# Design review: a nanobody against Vibrio flagellar protein FliT

Target, FliT: MNQQELTKLLAFYQRALNERSVENIERSVNLLQKHLPAVDQTAEENLDVLAKLKQVHLEATLFIQNERDLVKAEMDSLGNNRARDFAYQKTQLSR

Starting nanobody, numbered sequentially along the chain: QVQLVESGGGLVQPGRSLRLSCAASGYSISSNIMAWYRQAPGKQRELVASILSDGYTDYADSVKGRFTISRDNGKNTVYLQMNSLKPEDTAVYYCNVLGTDYWGQGTQVTVSS

All structures here are computer models, and every effect on binding is predicted from them rather than measured.

## CDR3, CDR1 and the helix around target K8

The first variant makes the replacement V97→Q in the nanobody's CDR3, and it ranks lower than the starting design. Valine and glutamine both only graze target K8, so the differences lie elsewhere. Binder L98 gains packing against target L9, but K8 loses its hydrogen bonds from binder Y27 and N32 and its packing with binder T100. The glutamine may shift the loops that surround this lysine. The starting sequence remains the best design so far.

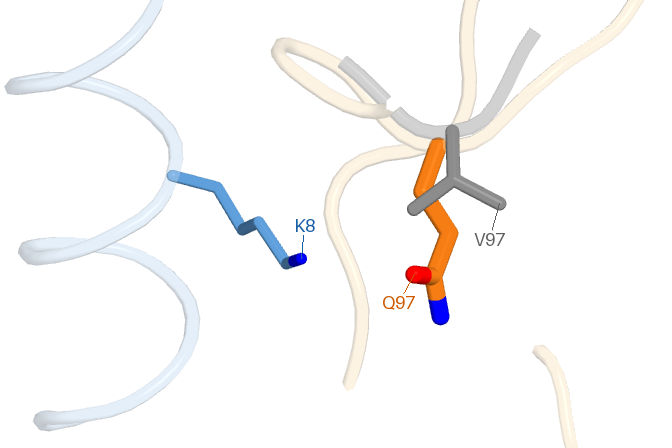
Binder V97→Q beside target K8, with the old side chain in gray, the new one in orange and the target in blue. Each close-up shows one of several predicted models, with close polar atoms joined by dashes; the text follows the consensus of the predictions, so the two can differ.

Combining I33→E in CDR1, S53→G in CDR2 and G99→N in CDR3 gives a variant that ranks far lower. In the starting design, I33 rests against target E5, S53 hydrogen bonds to the same glutamate, and G99 lightly touches target K8, A11 and F12. The variant has no reliable predicted pose, so its contacts are unknown. Each replacement has a plausible cost: E33 brings like charges together, G53 removes a hydroxyl, and N99 adds bulk close to the helix. Their effects cannot be separated.

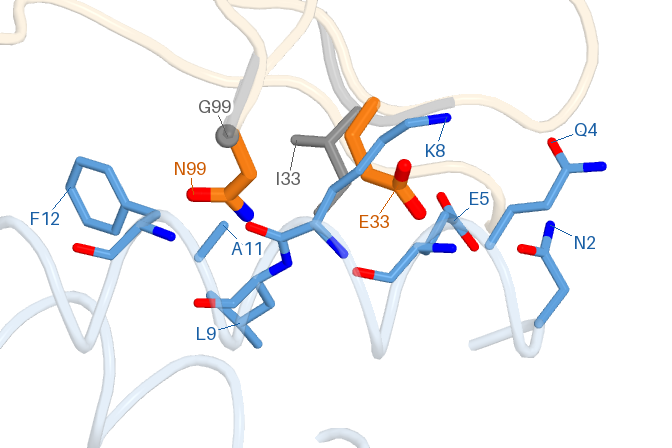
Binder G99→N and I33→E laid onto the earlier pose, near target E5, K8, A11 and F12.

The next variant carries N32→T, Y56→N and G99→F, one in each CDR, and ranks far below the best design so far. It cannot be placed on FliT with confidence. The replacements put at risk the hydrogen bond from N32 to target K8 and the packing of Y56 against target L31, K34 and H35. A phenyl ring may also be too large for the space at binder position 99, although no variant changes that glycine alone.

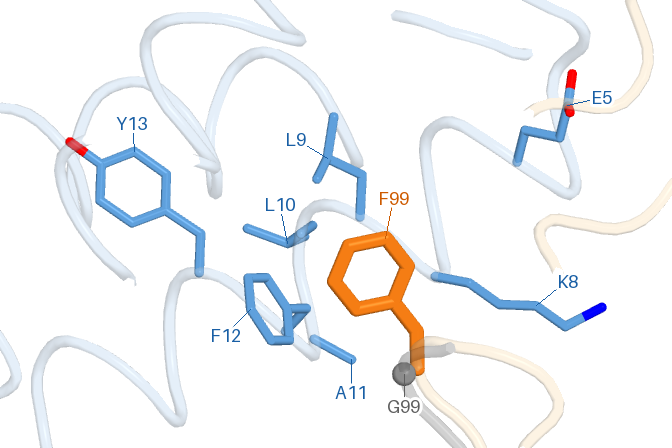
Binder G99→F superimposed on the earlier pose, with target residues including K8, L9, A11 and F12.

On its own, D101→S in CDR3 ranks far lower. The aspartate forms a salt bridge with target R15, which a neutral serine cannot reproduce, and the variant has no dependable pose. This suggests that the charge pair helps to position the starting design.

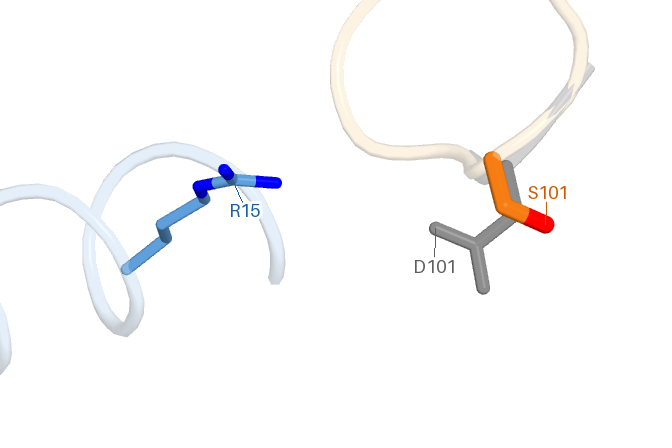
Binder D101→S next to target R15.

## CDR2 and the patch at target L31, K34 and H35

With Y56→F in CDR2, the design ranks far lower. The tyrosine lies against target L31, K34 and H35. Phenylalanine keeps the ring and lacks only the hydroxyl, yet no convincing complex is predicted. A polar tip may suit the neighbouring lysine and histidine, but the tyrosine's modelled contacts are all packing and do not explain so large a drop.

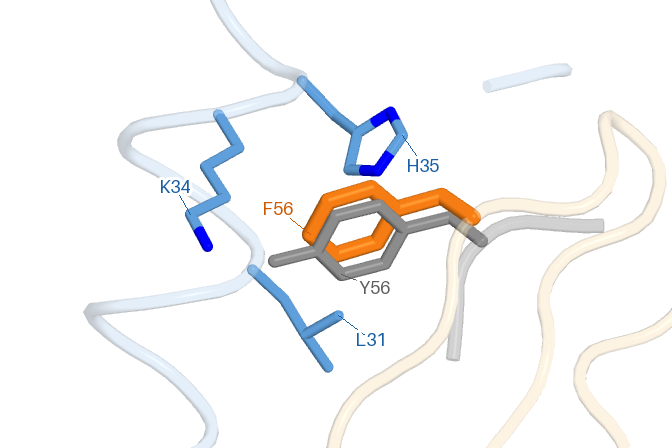
Binder Y56→F among target L31, K34 and H35.

Arginine at the same position, Y56→R, also ranks far below the starting design. The tyrosine's packing gives way to an uncertain pose. A reasonable inference is that a long, positively charged side chain is a poor neighbour for target K34, which carries the same charge.

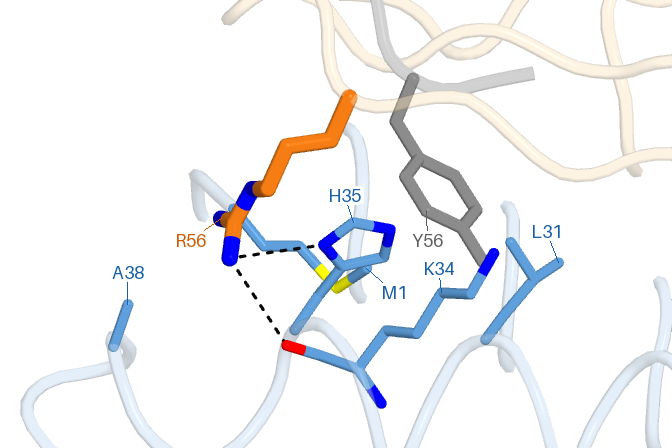
Binder Y56→R with target M1, L31, K34, H35 and A38.

## CDR1 at the target's N-terminus

The replacement S31→P in CDR1 ranks lower. Proline keeps the serine's backbone hydrogen bond to target N2 and adds packing against target Q4, so the contacts do not account for the result. Its ring restricts the backbone, perhaps in a way that suits this loop poorly.

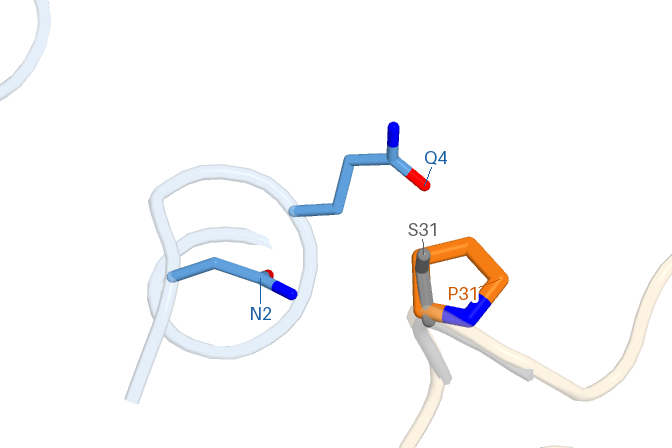
Binder S31→P beside target N2 and Q4.

## CDR2 and CDR3 between target K8 and K34

A variant joining Y56→D in CDR2 with V97→W and T100→E in CDR3 ranks higher. It becomes the best design so far, and all three replacements are carried forward. D56 gives up the tyrosine's packing on target L31 and K34, stays against H35 and forms a salt bridge with K34. E100 keeps the threonine's packing on target K8 and adds a salt bridge to it. W97 has no consistent contact with FliT, where valine grazed K8.

The surrounding interface adjusts too. Binder I33 gains a backbone hydrogen bond to target E5 and packing on target K8, and framework Y37 settles against target F12. Binder N32 loses its hydrogen bond to K8, while binder D58 and D101 lose their salt bridges to target R27 and R15, respectively. Pairing each of the two lysines with an acid is a plausible source of the gain, but no single replacement can be credited.

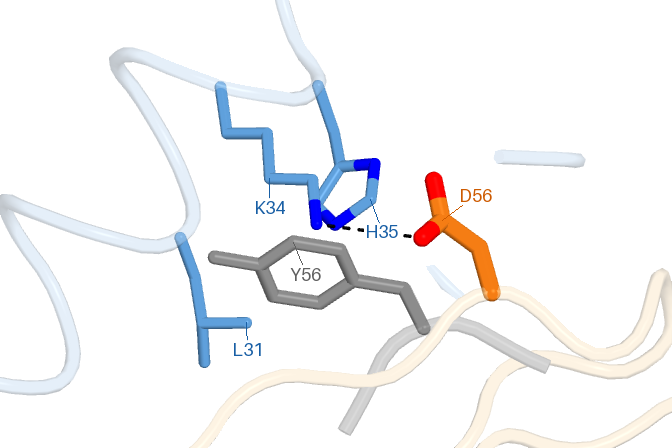
Binder Y56→D facing target L31, K34 and H35.

Made on this new background, D58→N in CDR2 with L98→V and E100→G in CDR3 ranks far lower. In the best design so far, D58 touches target L31, forms a salt bridge with K34 and hydrogen bonds to H35. L98 nestles against target K8, L9 and F12, and E100 pairs with K8. The variant yields no trustworthy pose. It removes two negative charges and shortens a hydrophobic side chain, and any of these changes could contribute.

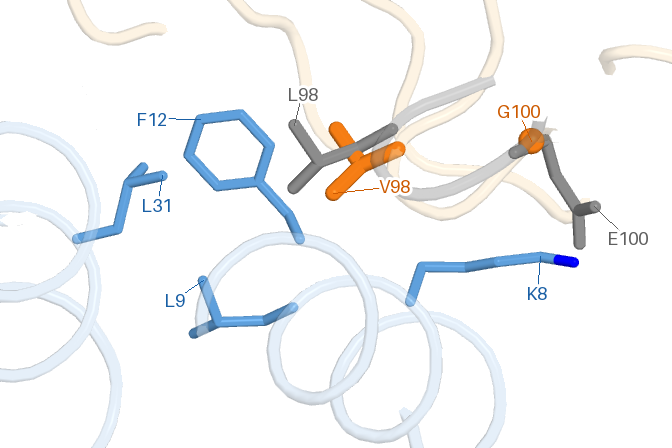
Binder L98→V and E100→G laid onto the earlier pose, with target K8, L9, F12 and L31.

When D58→N and L98→V are instead combined with D54→F in CDR2, the variant again ranks far lower. Its placement is unresolved, and the original D54 has no stable target contact to lose. Keeping binder E100 is evidently not enough for this combination. Suspicion falls on the two shared replacements, though the new phenylalanine could have a cost of its own.

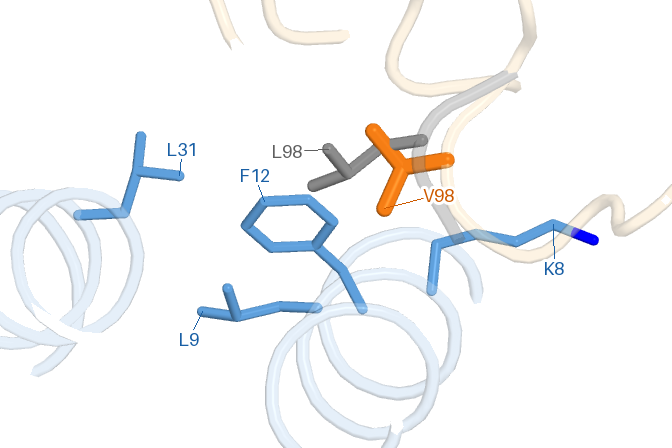
Binder L98→V superimposed on the earlier pose, near target K8, L9, F12 and L31.

L98→I alone ranks far below the best design so far. Isoleucine still meets target K8 and F12 but no longer packs against L9. Binder I33 also loses its backbone hydrogen bond to target E5 and its packing on K8, and binder D56 loses its salt bridge to target K34. The bridge from binder D101 to target R15 returns without making up the difference. Leucine and isoleucine are equal in size, so shape probably matters here: branching next to the backbone may keep the side chain from seating as leucine does.

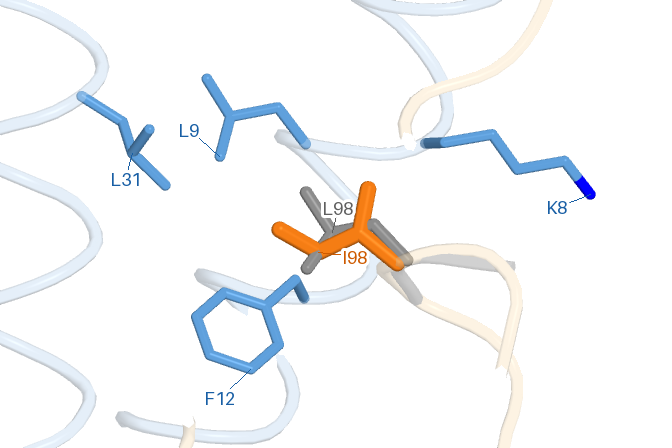
Binder L98→I with target K8, L9, F12 and L31.

## CDR1 and CDR2 around target E5 and H35

Together, S31→G and I33→E in CDR1 and D58→E in CDR2 rank far lower. No firm pose emerges to show what becomes of the original contacts, from S31 to target N2, from I33 to target E5 and K8, and from D58 to target L31, K34 and H35. Glycine may loosen CDR1, and the longer acid at position 58 may overshoot its partners. Both variants containing I33→E fare badly, which fits repulsion from target E5, but neither isolates it.

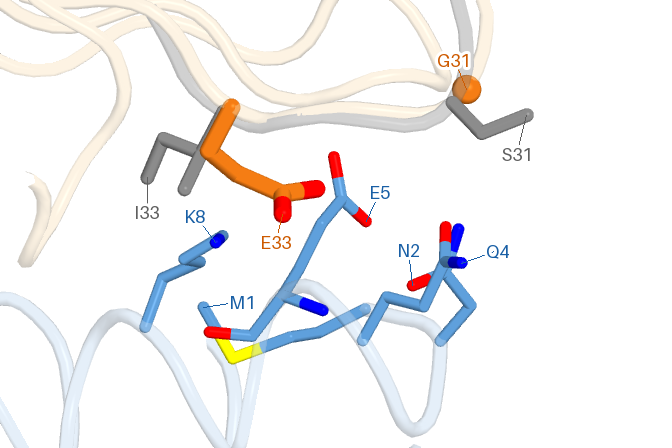
Binder I33→E and S31→G laid onto the earlier pose, with target M1, N2, Q4, E5 and K8.

The single replacement D58→S ranks far lower. Serine only brushes target L31 and K34, giving up the aspartate's packing, its salt bridge and its hydrogen bond to H35. Framework Q44 and L47 also lose hydrogen bonds to target E19 and N24, respectively, although binder D101 regains target R15. A small neutral side chain seems to offer too little to hold this side of the interface.

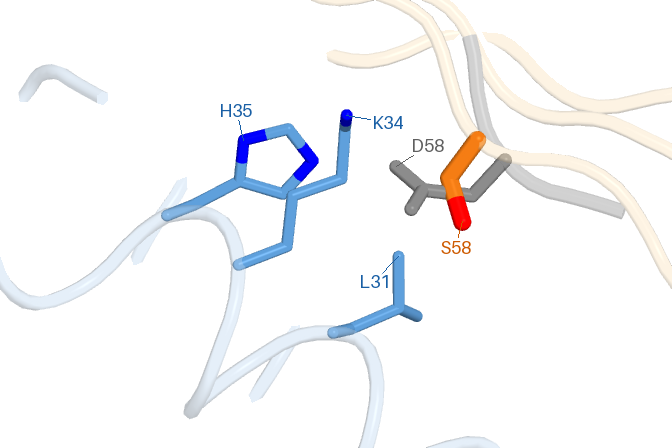
Binder D58→S near target L31, K34 and H35.

## The target surface from N2 to F12

Y27→E in CDR1 ranks about level with the best design so far and is not carried forward. The tyrosine hydrogen bonds to target K8, whereas the glutamate finds no lasting partner despite its complementary charge. Meanwhile binder N32 gains packing on K8 and binder D101 pairs with target R15. These gains may offset the loss, or the hydrogen bond may matter little while binder E100 engages the same lysine.

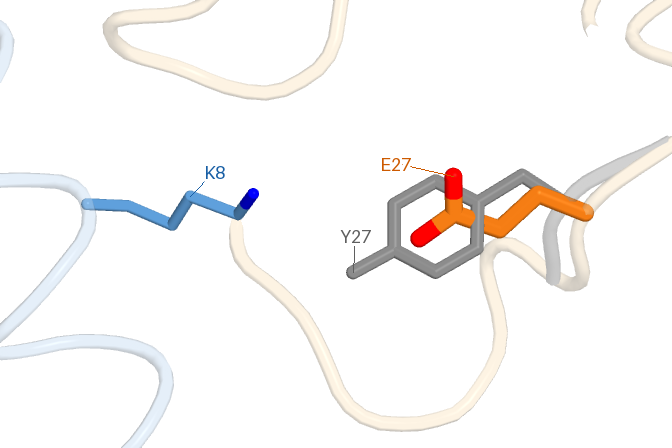
Binder Y27→E beside target K8.

Introducing L98→N in CDR3 leaves the design ranked far lower. Leucine's packing against target K8, L9 and F12 gives way to a complex that cannot be modelled reliably. Asparagine branches at the same point as leucine, but its polar amide probably suits this hydrophobic surface poorly. Taken with the isoleucine result, this suggests that the site needs both leucine's shape and its nonpolar character.

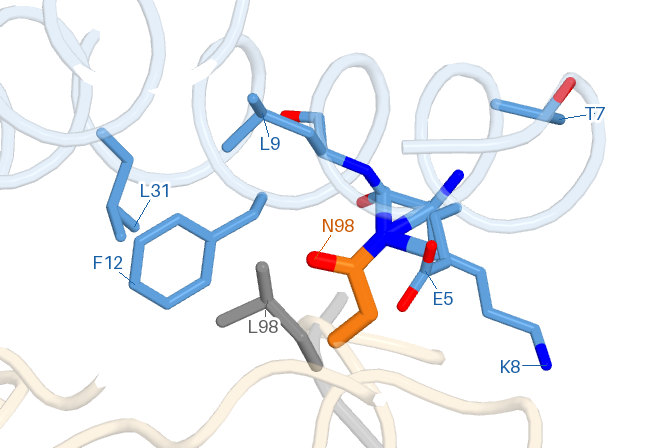
Binder L98→N among target residues including K8, L9, F12 and L31.

The ranking is essentially unchanged by S31→R in CDR1, so serine stays. Arginine preserves the backbone hydrogen bond to target N2 and adds no other contact. A main-chain interaction would explain why such different side chains are tolerated, while proline, which constrains the main chain itself, ranks lower.

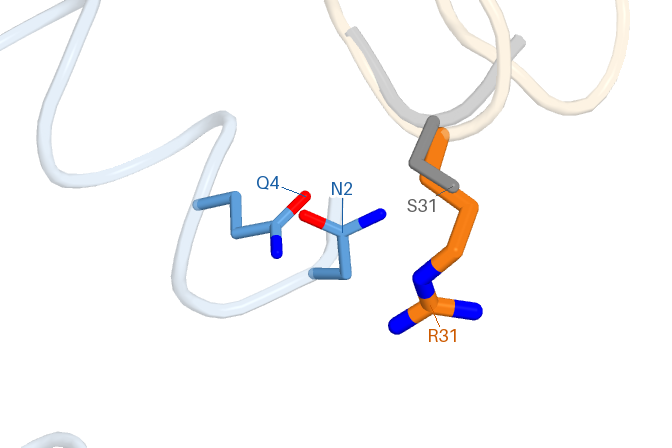
Binder S31→R next to target N2 and Q4.

## CDR2 along the target helix from R27 to H35

With D58→Y in CDR2, the variant ranks higher and is carried forward as the best design so far. Tyrosine surrenders the aspartate's salt bridge to target K34 and hydrogen bond to H35, and lies along target R27, N30 and L31. Binder D56, already paired with K34, now hydrogen bonds to H35. Framework E46 gains a salt bridge with target R27, and binder W97 packs against target K8. The contrast with serine suggests that position 58 can lose its charge if broad packing takes its place.

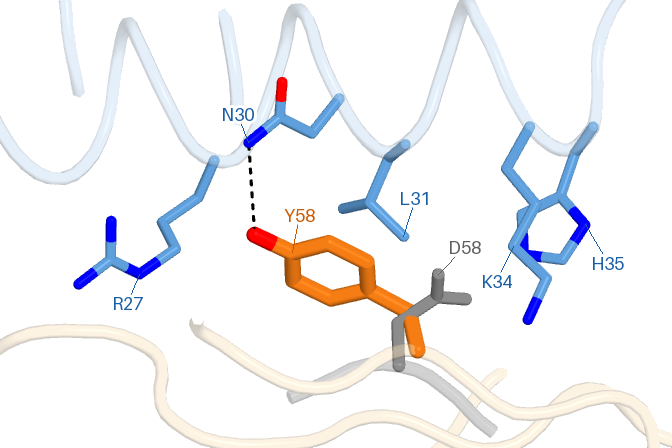
Binder D58→Y with target R27, N30, L31, K34 and H35.

D56→M, made in that design, ranks far lower. The aspartate supplies a salt bridge to target K34 and both a hydrogen bond and packing to target H35, and with methionine the pose is uncertain. A nonpolar side chain cannot replace those polar contacts, which may matter more now that binder position 58 is uncharged.

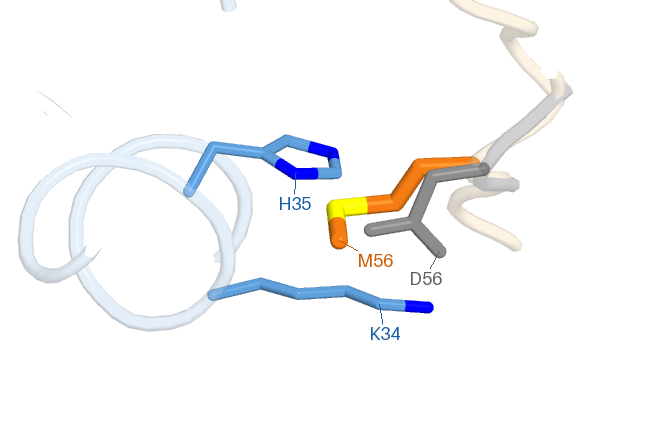
Binder D56→M laid onto the earlier pose, beside target K34 and H35.

## The interface as a whole

The best design overall carries Y56→D, D58→Y, V97→W and T100→E. It ranks far higher than the starting nanobody, and its interface is predicted with confidence.

Final sequence: QVQLVESGGGLVQPGRSLRLSCAASGYSISSNIMAWYRQAPGKQRELVASILSDGDTYYADSVKGRFTISRDNGKNTVYLQMNSLKPEDTAVYYCNWLGEDYWGQGTQVTVSS

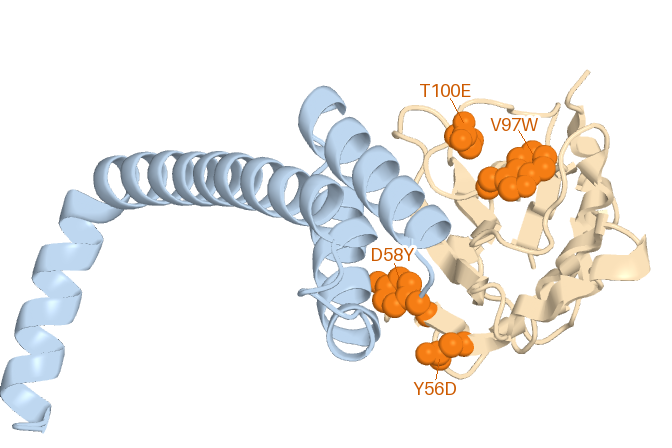
The whole final complex, with FliT in pale blue, the nanobody in pale orange and the side chains that differ from the start as orange spheres.

In CDR3, the predictions favor leucine at binder position 98, against target K8, L9 and F12. They also favor W97 and an acidic E100 beside target K8, though these are supported only in combination with D56. G99 is prudent to keep, since both variants that enlarge it rank far lower, albeit with other replacements present. Binder D101 matters in the starting design, but its salt bridge to target R15 is absent from the final model, where binder G99 and E100 make backbone hydrogen bonds with R15.

In CDR2, the predictions favor aspartate at position 56, facing target K34 and H35, and tyrosine at position 58, covering target R27, N30 and L31. Binder I33 and S53 provide packing and hydrogen bonds at target E5, though neither is varied alone. The nanobody's framework also contributes, including Y37 and L47 against target F12 and E46 with target R27, and its preferences remain untested. Binder positions 27 and 31 have some latitude.

On these predictions, the binder replacements to avoid are isoleucine or asparagine at 98, phenylalanine, methionine or arginine at 56, serine at 58 or 101, glutamine at 97, proline at 31 and, less certainly, an acid at 33 next to target E5.